Nanobody variants against a Paenibacillus DUF1934 domain-containing protein

The target was a DUF1934 domain-containing protein from Paenibacillus: MKEASEGLTGRCRVRITLQGSTGSGSVDRTMEGELFPKGGSVYLRYQEPPESEMGDTTTTVKAAQSELRIIRHGQTPFEQTFAPGLRHYGYLQTPQGRMELETFTESLEVLSAGAEAEPGLPLLTVRWTYRLAVMGEPAGDFRLVLKAERLIE

The starting nanobody, numbered sequentially along its chain: QVKLEESGGGSVQTGGSLRLTCAASGRTSSLYLMGWFRQAPGKEREFVSGITSDGRVLGYADSVKGRFTISRDNAKNTVDLQMNSLKPEDTAIYYCAALDLDFPINPSPDKVYWGQGTQVTVSS

Predicted starting complex, target first:
Amino acid sequence: MKEASEGLTGRCRVRITLQGSTGSGSVDRTMEGELFPKGGSVYLRYQEPPESEMGDTTTTVKAAQSELRIIRHGQTPFEQTFAPGLRHYGYLQTPQGRMELETFTESLEVLSAGAEAEPGLPLLTVRWTYRLAVMGEPAGDFRLVLKAERLIE
Amino acid sequence: QVKLEESGGGSVQTGGSLRLTCAASGRTSSLYLMGWFRQAPGKEREFVSGITSDGRVLGYADSVKGRFTISRDNAKNTVDLQMNSLKPEDTAIYYCAALDLDFPINPSPDKVYWGQGTQVTVSS
Repeated sequence: MKEASEGLTGRCRVRITLQGSTGSGSVDRTMEGELFPKGGSVYLRYQEPPESEMGDTTTTVKAAQSELRIIRHGQTPFEQTFAPGLRHYGYLQTPQGRMELETFTESLEVLSAGAEAEPGLPLLTVRWTYRLAVMGEPAGDFRLVLKAERLIE
Repeated sequence: QVKLEESGGGSVQTGGSLRLTCAASGRTSSLYLMGWFRQAPGKEREFVSGITSDGRVLGYADSVKGRFTISRDNAKNTVDLQMNSLKPEDTAIYYCAALDLDFPINPSPDKVYWGQGTQVTVSS
């Protein structure tokens, strides 16, 4: 089976787009960051916006063939893992209380372009769907697409 | 930034009713979930109910089922909790909470908004 990083070389700057629907609304975010292959996976790394109350926070996305990890670095580190059939539990402590999260991954597809990718094609596309529960109660379904495109300087 | 303000708390006798309102202001178009927690004296904060922007109700705590009803008015950016047939064990500080649309994708404390709380006291 093809590794997610096959055909990718070195670190490059990328425009990262995240789009999707939640049943309650839509998500459309754009960030700039770096993409690099490592150990058969493709990594994205970007900074959160400066106006965040969390201060400067770096997010790492690790995309492997059958696993997506989203890792928030900083004062309140947090990690989410998605893989087909995976139930992931997490807690986020806030000053006013704890928020309990559970995700169940329905599907995950990781597509990467080789070194000869056509101009305008993403270097990485990740599609995944999951069900969310908040405080033990079903809160919605999520269908997301993340793309990373090379920035032309 | 989102600010949440609760109102409608107070004292009532057993069997009475109260309606709590939480008003959101600021960047409210990004809120996907609004809801209520409560904290009784000496107890952990308890989730009561929630409602999404498209009207999906996130259950009710077993102790309040059939007595409490949550509703949301997106035009006014409010969420209400109608509390009927109140009991002394419903005595608590009731907190409004909201989740940013981005919270489930990239959870962080700054994407969870909390109100200051409103006291509900039910006397026997």

All structures and binding changes described here came from computational prediction, with nothing measured at the bench.

1. D102E, in CDR3, was predicted to be helpful and became the baseline. The aspartate had formed a salt bridge with target R29, whereas the longer glutamate only rested against it. Nearby, binder F103 and I105 reached target L18 and I70, respectively. Better seating of the loop may have contributed, but the contact at 102 did not itself explain the gain.

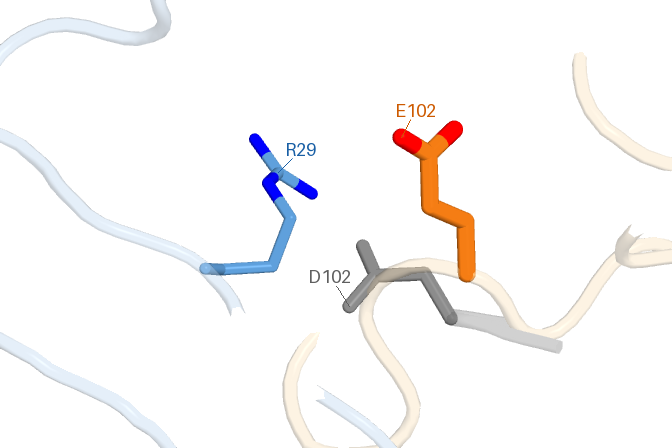
D102E beside target R29, with the old side chain in gray, the new one in orange and target residues in blue. Each close-up shows one of several predicted models, with close polar atoms joined by dashes; a bond that most other predictions lack is treated as absent in the text.

2. G59S, in CDR2, scored far below the baseline. The glycine had only grazed target E137, and serine leaned against it. Over in CDR3, N106 lost hydrogen bonds to target T59 and R72. Why so small a local change cost so much was unclear.

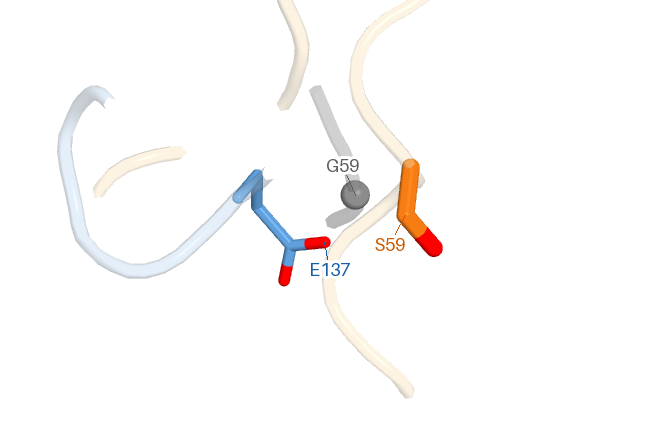
G59S with target E137.

3. With L99I, N106L and P109T, all in CDR3, the modelled interaction got much weaker. Isoleucine kept the contact with target M99, while threonine held target L92 but let go of T76. N106 had hydrogen-bonded to target T59 and R72; leucine, whose side chain cannot do that, lay against target F78, Q80 and T103 instead. Losing that polar anchor was a plausible cause, though it was not tested alone.

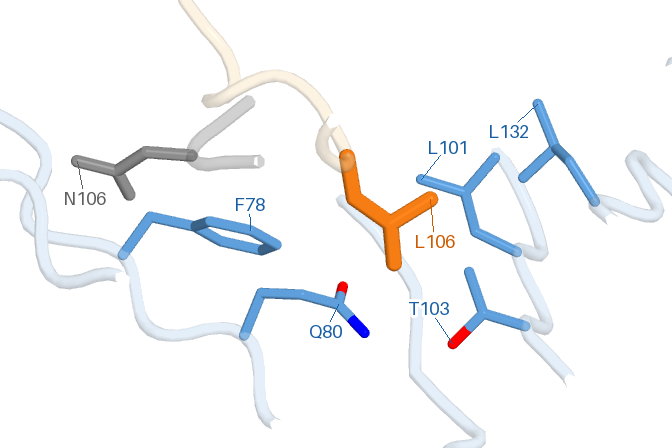
N106L with target F78, Q80, L101, T103 and L132, the old binder overlaid on the new pose.

4. The CDR3 combination I105L, N106S and D110H was predicted to weaken binding. Leucine kept target L18 but lost I70 and W128. Serine retained a backbone hydrogen bond to target R72, gave up T59 and bonded to R29. Histidine removed an acid from beside target E53, but also lost a hydrogen bond to the target's M54 backbone. Thinner hydrophobic packing may have outweighed the charge relief.

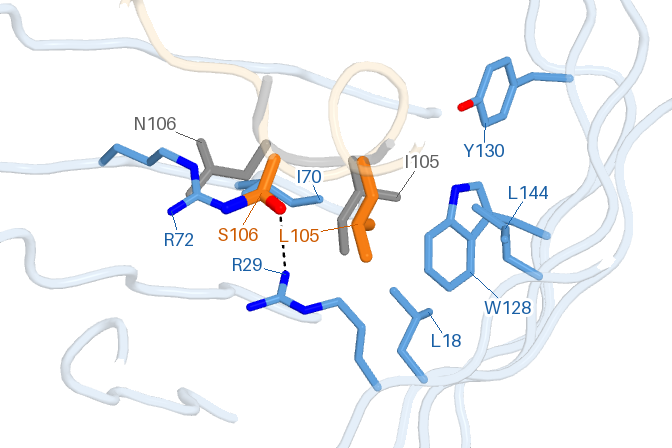
I105L and N106S among target L18, R29, I70, R72, W128, Y130 and L144.

5. P104I, together with I105L and N106S, scored above the baseline and replaced it. Isoleucine kept the proline's contacts with target V27 and F142 and added G20. L105 now lay along the target strands at L18, Q19 and V27 through R29, while S106 hydrogen-bonded to target E48 in place of T59 and R72. Binder L101 also settled onto target G25 through V27. The same mutations at 105 and 106 had appeared in variant 4, so their value seemed to depend on context: removing the rigid proline may have let the loop fit the strands.

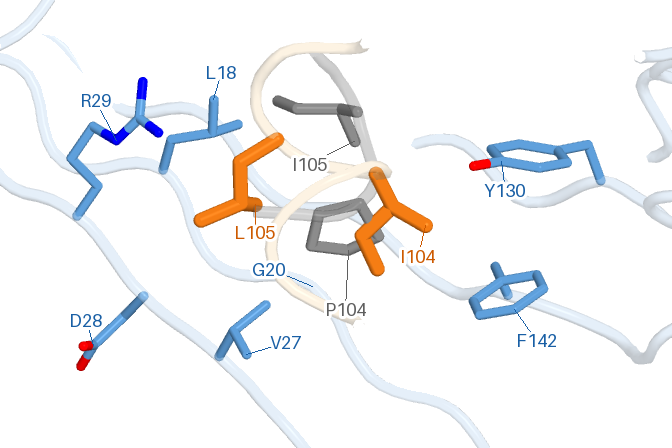
I105L and P104I with target L18, G20, V27, D28, R29, Y130 and F142, the old binder superimposed on the new pose.

6. I104Y, L105K and K111D, again in CDR3, were predicted to be harmful. The pose shifted, and tyrosine sat against target R29, M31, Y46 and P49, away from the isoleucine's site. Lysine left the leucine's strand contacts for target E48 and the similarly charged R72. D111 exchanged the old lysine's unfavorable proximity to target R29 for a salt bridge with R72, which apparently could not make up for displacing the aliphatic pair.

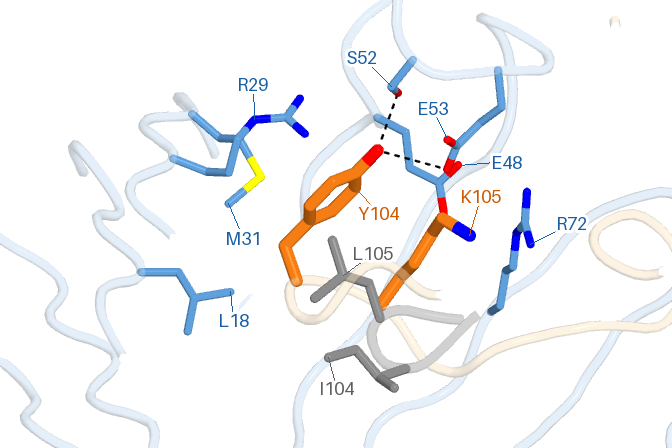
I104Y and L105K with target L18, R29, M31, E48, S52, E53 and R72, the old binder laid over the new pose.

7. Combining L101F, L105R and P109S in CDR3 was predicted to weaken binding greatly. Phenylalanine gained target T22 but lost S26 and F142, and serine moved from target M54 and T76 to T94. Arginine formed a salt bridge with target E48, yet kept only L18 of the leucine's partners and brought positive charge near target R29 and R72. Repulsion and lost strand packing probably both mattered.

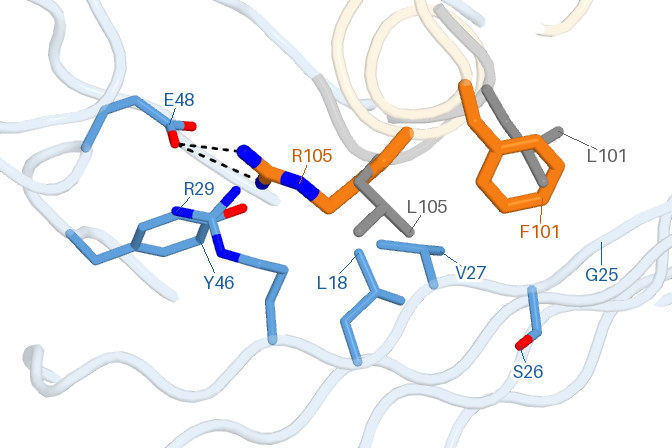
L105R and L101F with target L18, G25, S26, V27, R29, Y46 and E48.

8. The single CDR3 mutation F103S scored below the baseline. The phenyl ring had rested on target L101 and L132, while serine found no lasting partner. Its neighbor I104 also slipped off target G20 and V27. This suggested that the ring both covered a hydrophobic patch and helped position the loop.

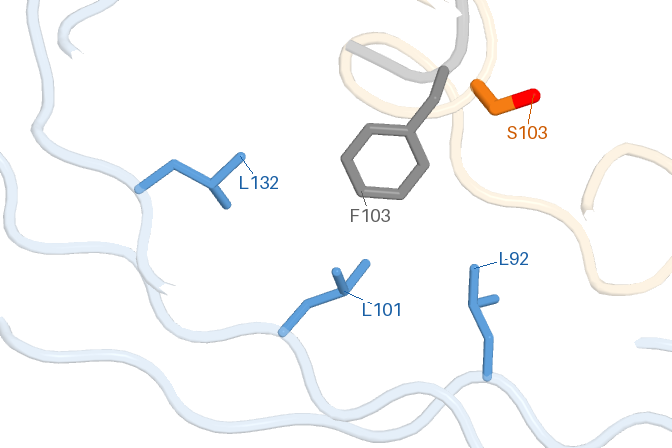
F103S with target L92, L101 and L132.

9. The modelled interaction also got weaker with V112P, late in CDR3. Proline touched target M99 just as valine had, but binder I104 lost target G20 and V27, and binder L105 lost target Q19. The constrained backbone may have disturbed the loop from a distance.

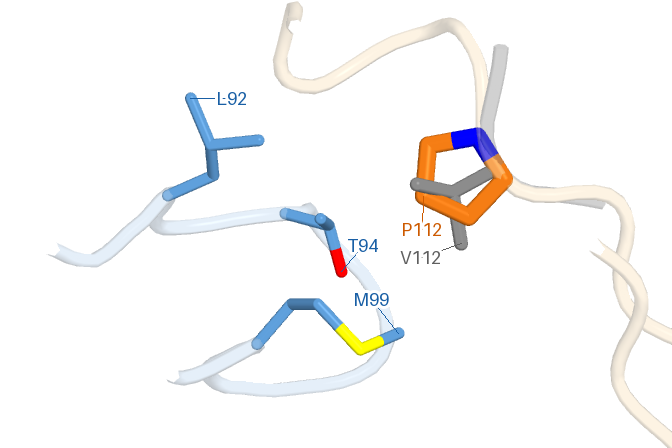
V112P with target L92, T94 and M99.

10. R56K and L58Y in CDR2, with D110E in CDR3, were predicted to be very harmful. Lysine lost the arginine's contact with target A139, tyrosine moved from E137 toward P138 and G140 on the target, and glutamate placed negative charge near target E53. Framework F37 and R45 also lost their hold on target M99 and Q96, respectively. The disturbance was broad, and no single mutation could be blamed.

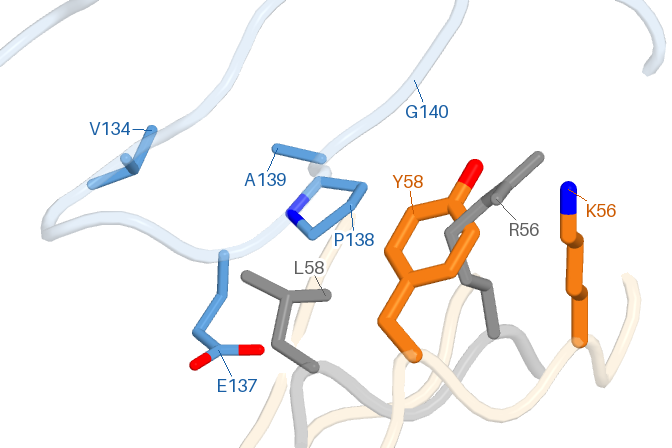
L58Y and R56K with target V134, E137, P138, A139 and G140.

11. S106F, in CDR3, was predicted to weaken binding. The serine's hydrogen bond to target E48 gave way to a ring pressed against E48 and R72, and binder I104 again came off target G20 and V27. As leucine had hinted in variant 3, this charged region seemed ill suited to a hydrophobic side chain at 106.

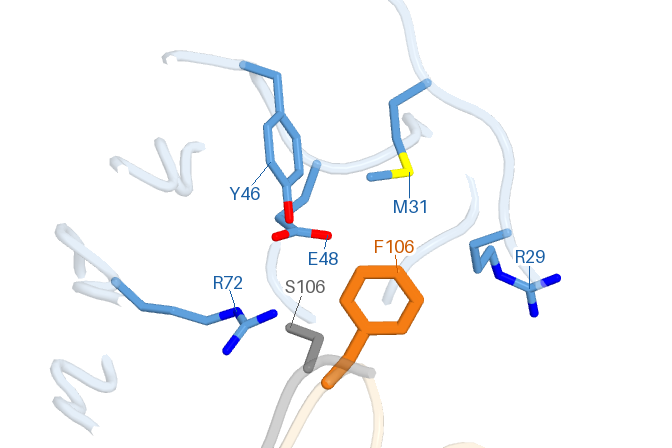
S106F among target R29, M31, Y46, E48 and R72.

12. With S30R in CDR1 and D110H and K111L in CDR3, the modelled interaction got stronger, and all three entered the baseline. Position 30 only brushed target V27, before and after. Histidine rested on target E53, where aspartate had made little contact. Leucine hardly met the target, but removed a positive charge from near its R29, to which binder S106 now hydrogen-bonded. Better charge matching was a reasonable inference, although no mutation was isolated and D110H had also been part of variant 4.

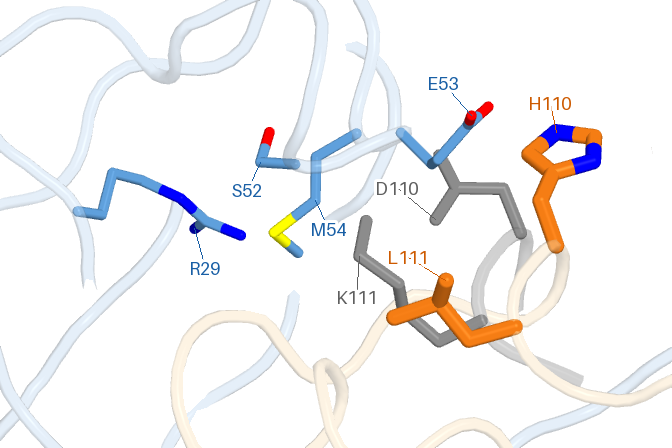
D110H and K111L with target R29, S52, E53 and M54.

13. S53A in CDR2, with L99W and L101Y in CDR3, scored far below the new baseline. Alanine gave up the serine's hydrogen bond to target S24, and tryptophan lost the leucine's contact with target M99. Tyrosine made its own hydrogen bonds to target S24 but left S26, V27 and F142. Together with variant 7, this hinted that aromatic rings fitted position 101 less well than leucine, though both came with other mutations.

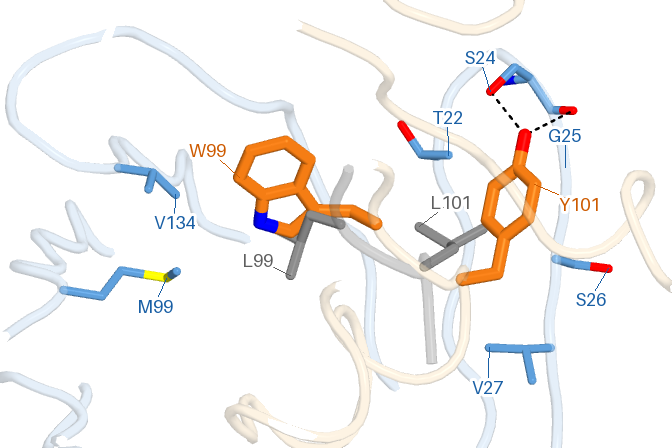
L101Y and L99W with target T22, S24, G25, S26, V27, M99 and V134.

14. The CDR3 set A97G, S108R and L111R was predicted to be harmful. Position 97 had no persistent target contact in either form. R108 traded the serine's hydrogen bond to the target's E53 backbone for a salt bridge with E48 and contact with R72. R111 put positive charge back near target R29, plausibly restoring the repulsion removed in variant 12.

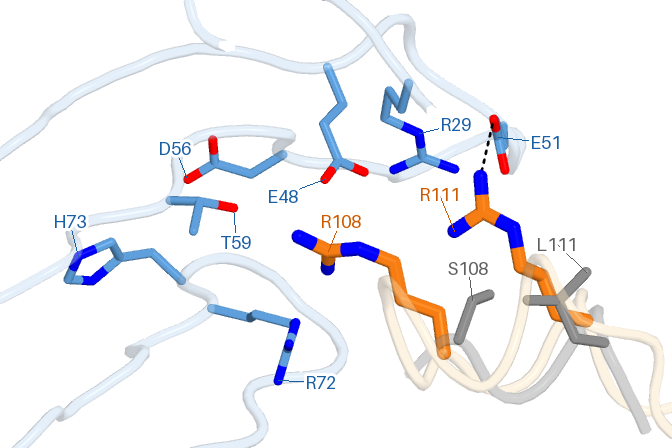
S108R and L111R with target R29, E48, E51, D56, T59, R72 and H73.

15. G59D, in CDR2, was predicted to be harmless, scoring about level with the baseline, which was kept. Aspartate lay against target E137, which glycine had scarcely reached. A new salt bridge between binder R56 and target D141 may have offset the repulsion between the two acids. Variant 2, made on an earlier baseline, therefore did not mean that position 59 always needed glycine.

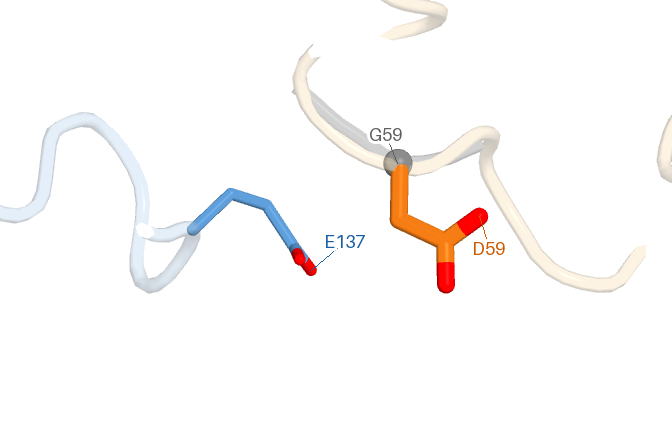
G59D with target E137.

The best design overall was variant 12, carrying S30R, D102E, P104I, I105L, N106S, D110H and K111L. It scored far above the starting nanobody, and its interface was predicted with confidence: QVKLEESGGGSVQTGGSLRLTCAASGRTSRLYLMGWFRQAPGKEREFVSGITSDGRVLGYADSVKGRFTISRDNAKNTVDLQMNSLKPEDTAIYYCAALDLEFILSPSPHLVYWGQGTQVTVSS

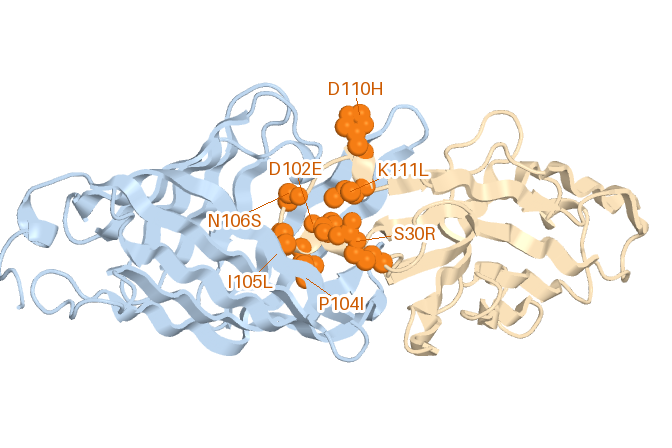
The whole final complex, with the target pale blue, the binder pale orange and side chains that differ from the start as orange spheres.

The predictions favored a hydrophobic CDR3 laid along the target's strands. Aliphatic side chains at binder 101, 104 and 105 covered target L18 through G20, G25 through R29, and F142, while the ring of binder F103 covered target L101 and L132. Near the target's charged residues, they favored glutamate at 102, which formed a salt bridge with target R29 in the final model, a small hydrogen-bonding residue at 106, and histidine at 110 with uncharged leucine at 111. Several of these preferences rested on combined mutations.

Around that core, binder L99 and V112 met target M99, S53 hydrogen-bonded to target S24, and R56 and L58 met target A139. Framework F37, R45, F47 and W114 contacted the target around T94 through M99 and at M135, but were never varied.

The predictions disfavored positive charge at 105 or 111 near target R29 and R72, hydrophobic residues at 106, aromatics at 101 or 104, serine at 59 or 103, and proline at 112. Variants that gained a salt bridge while losing strand packing consistently scored lower.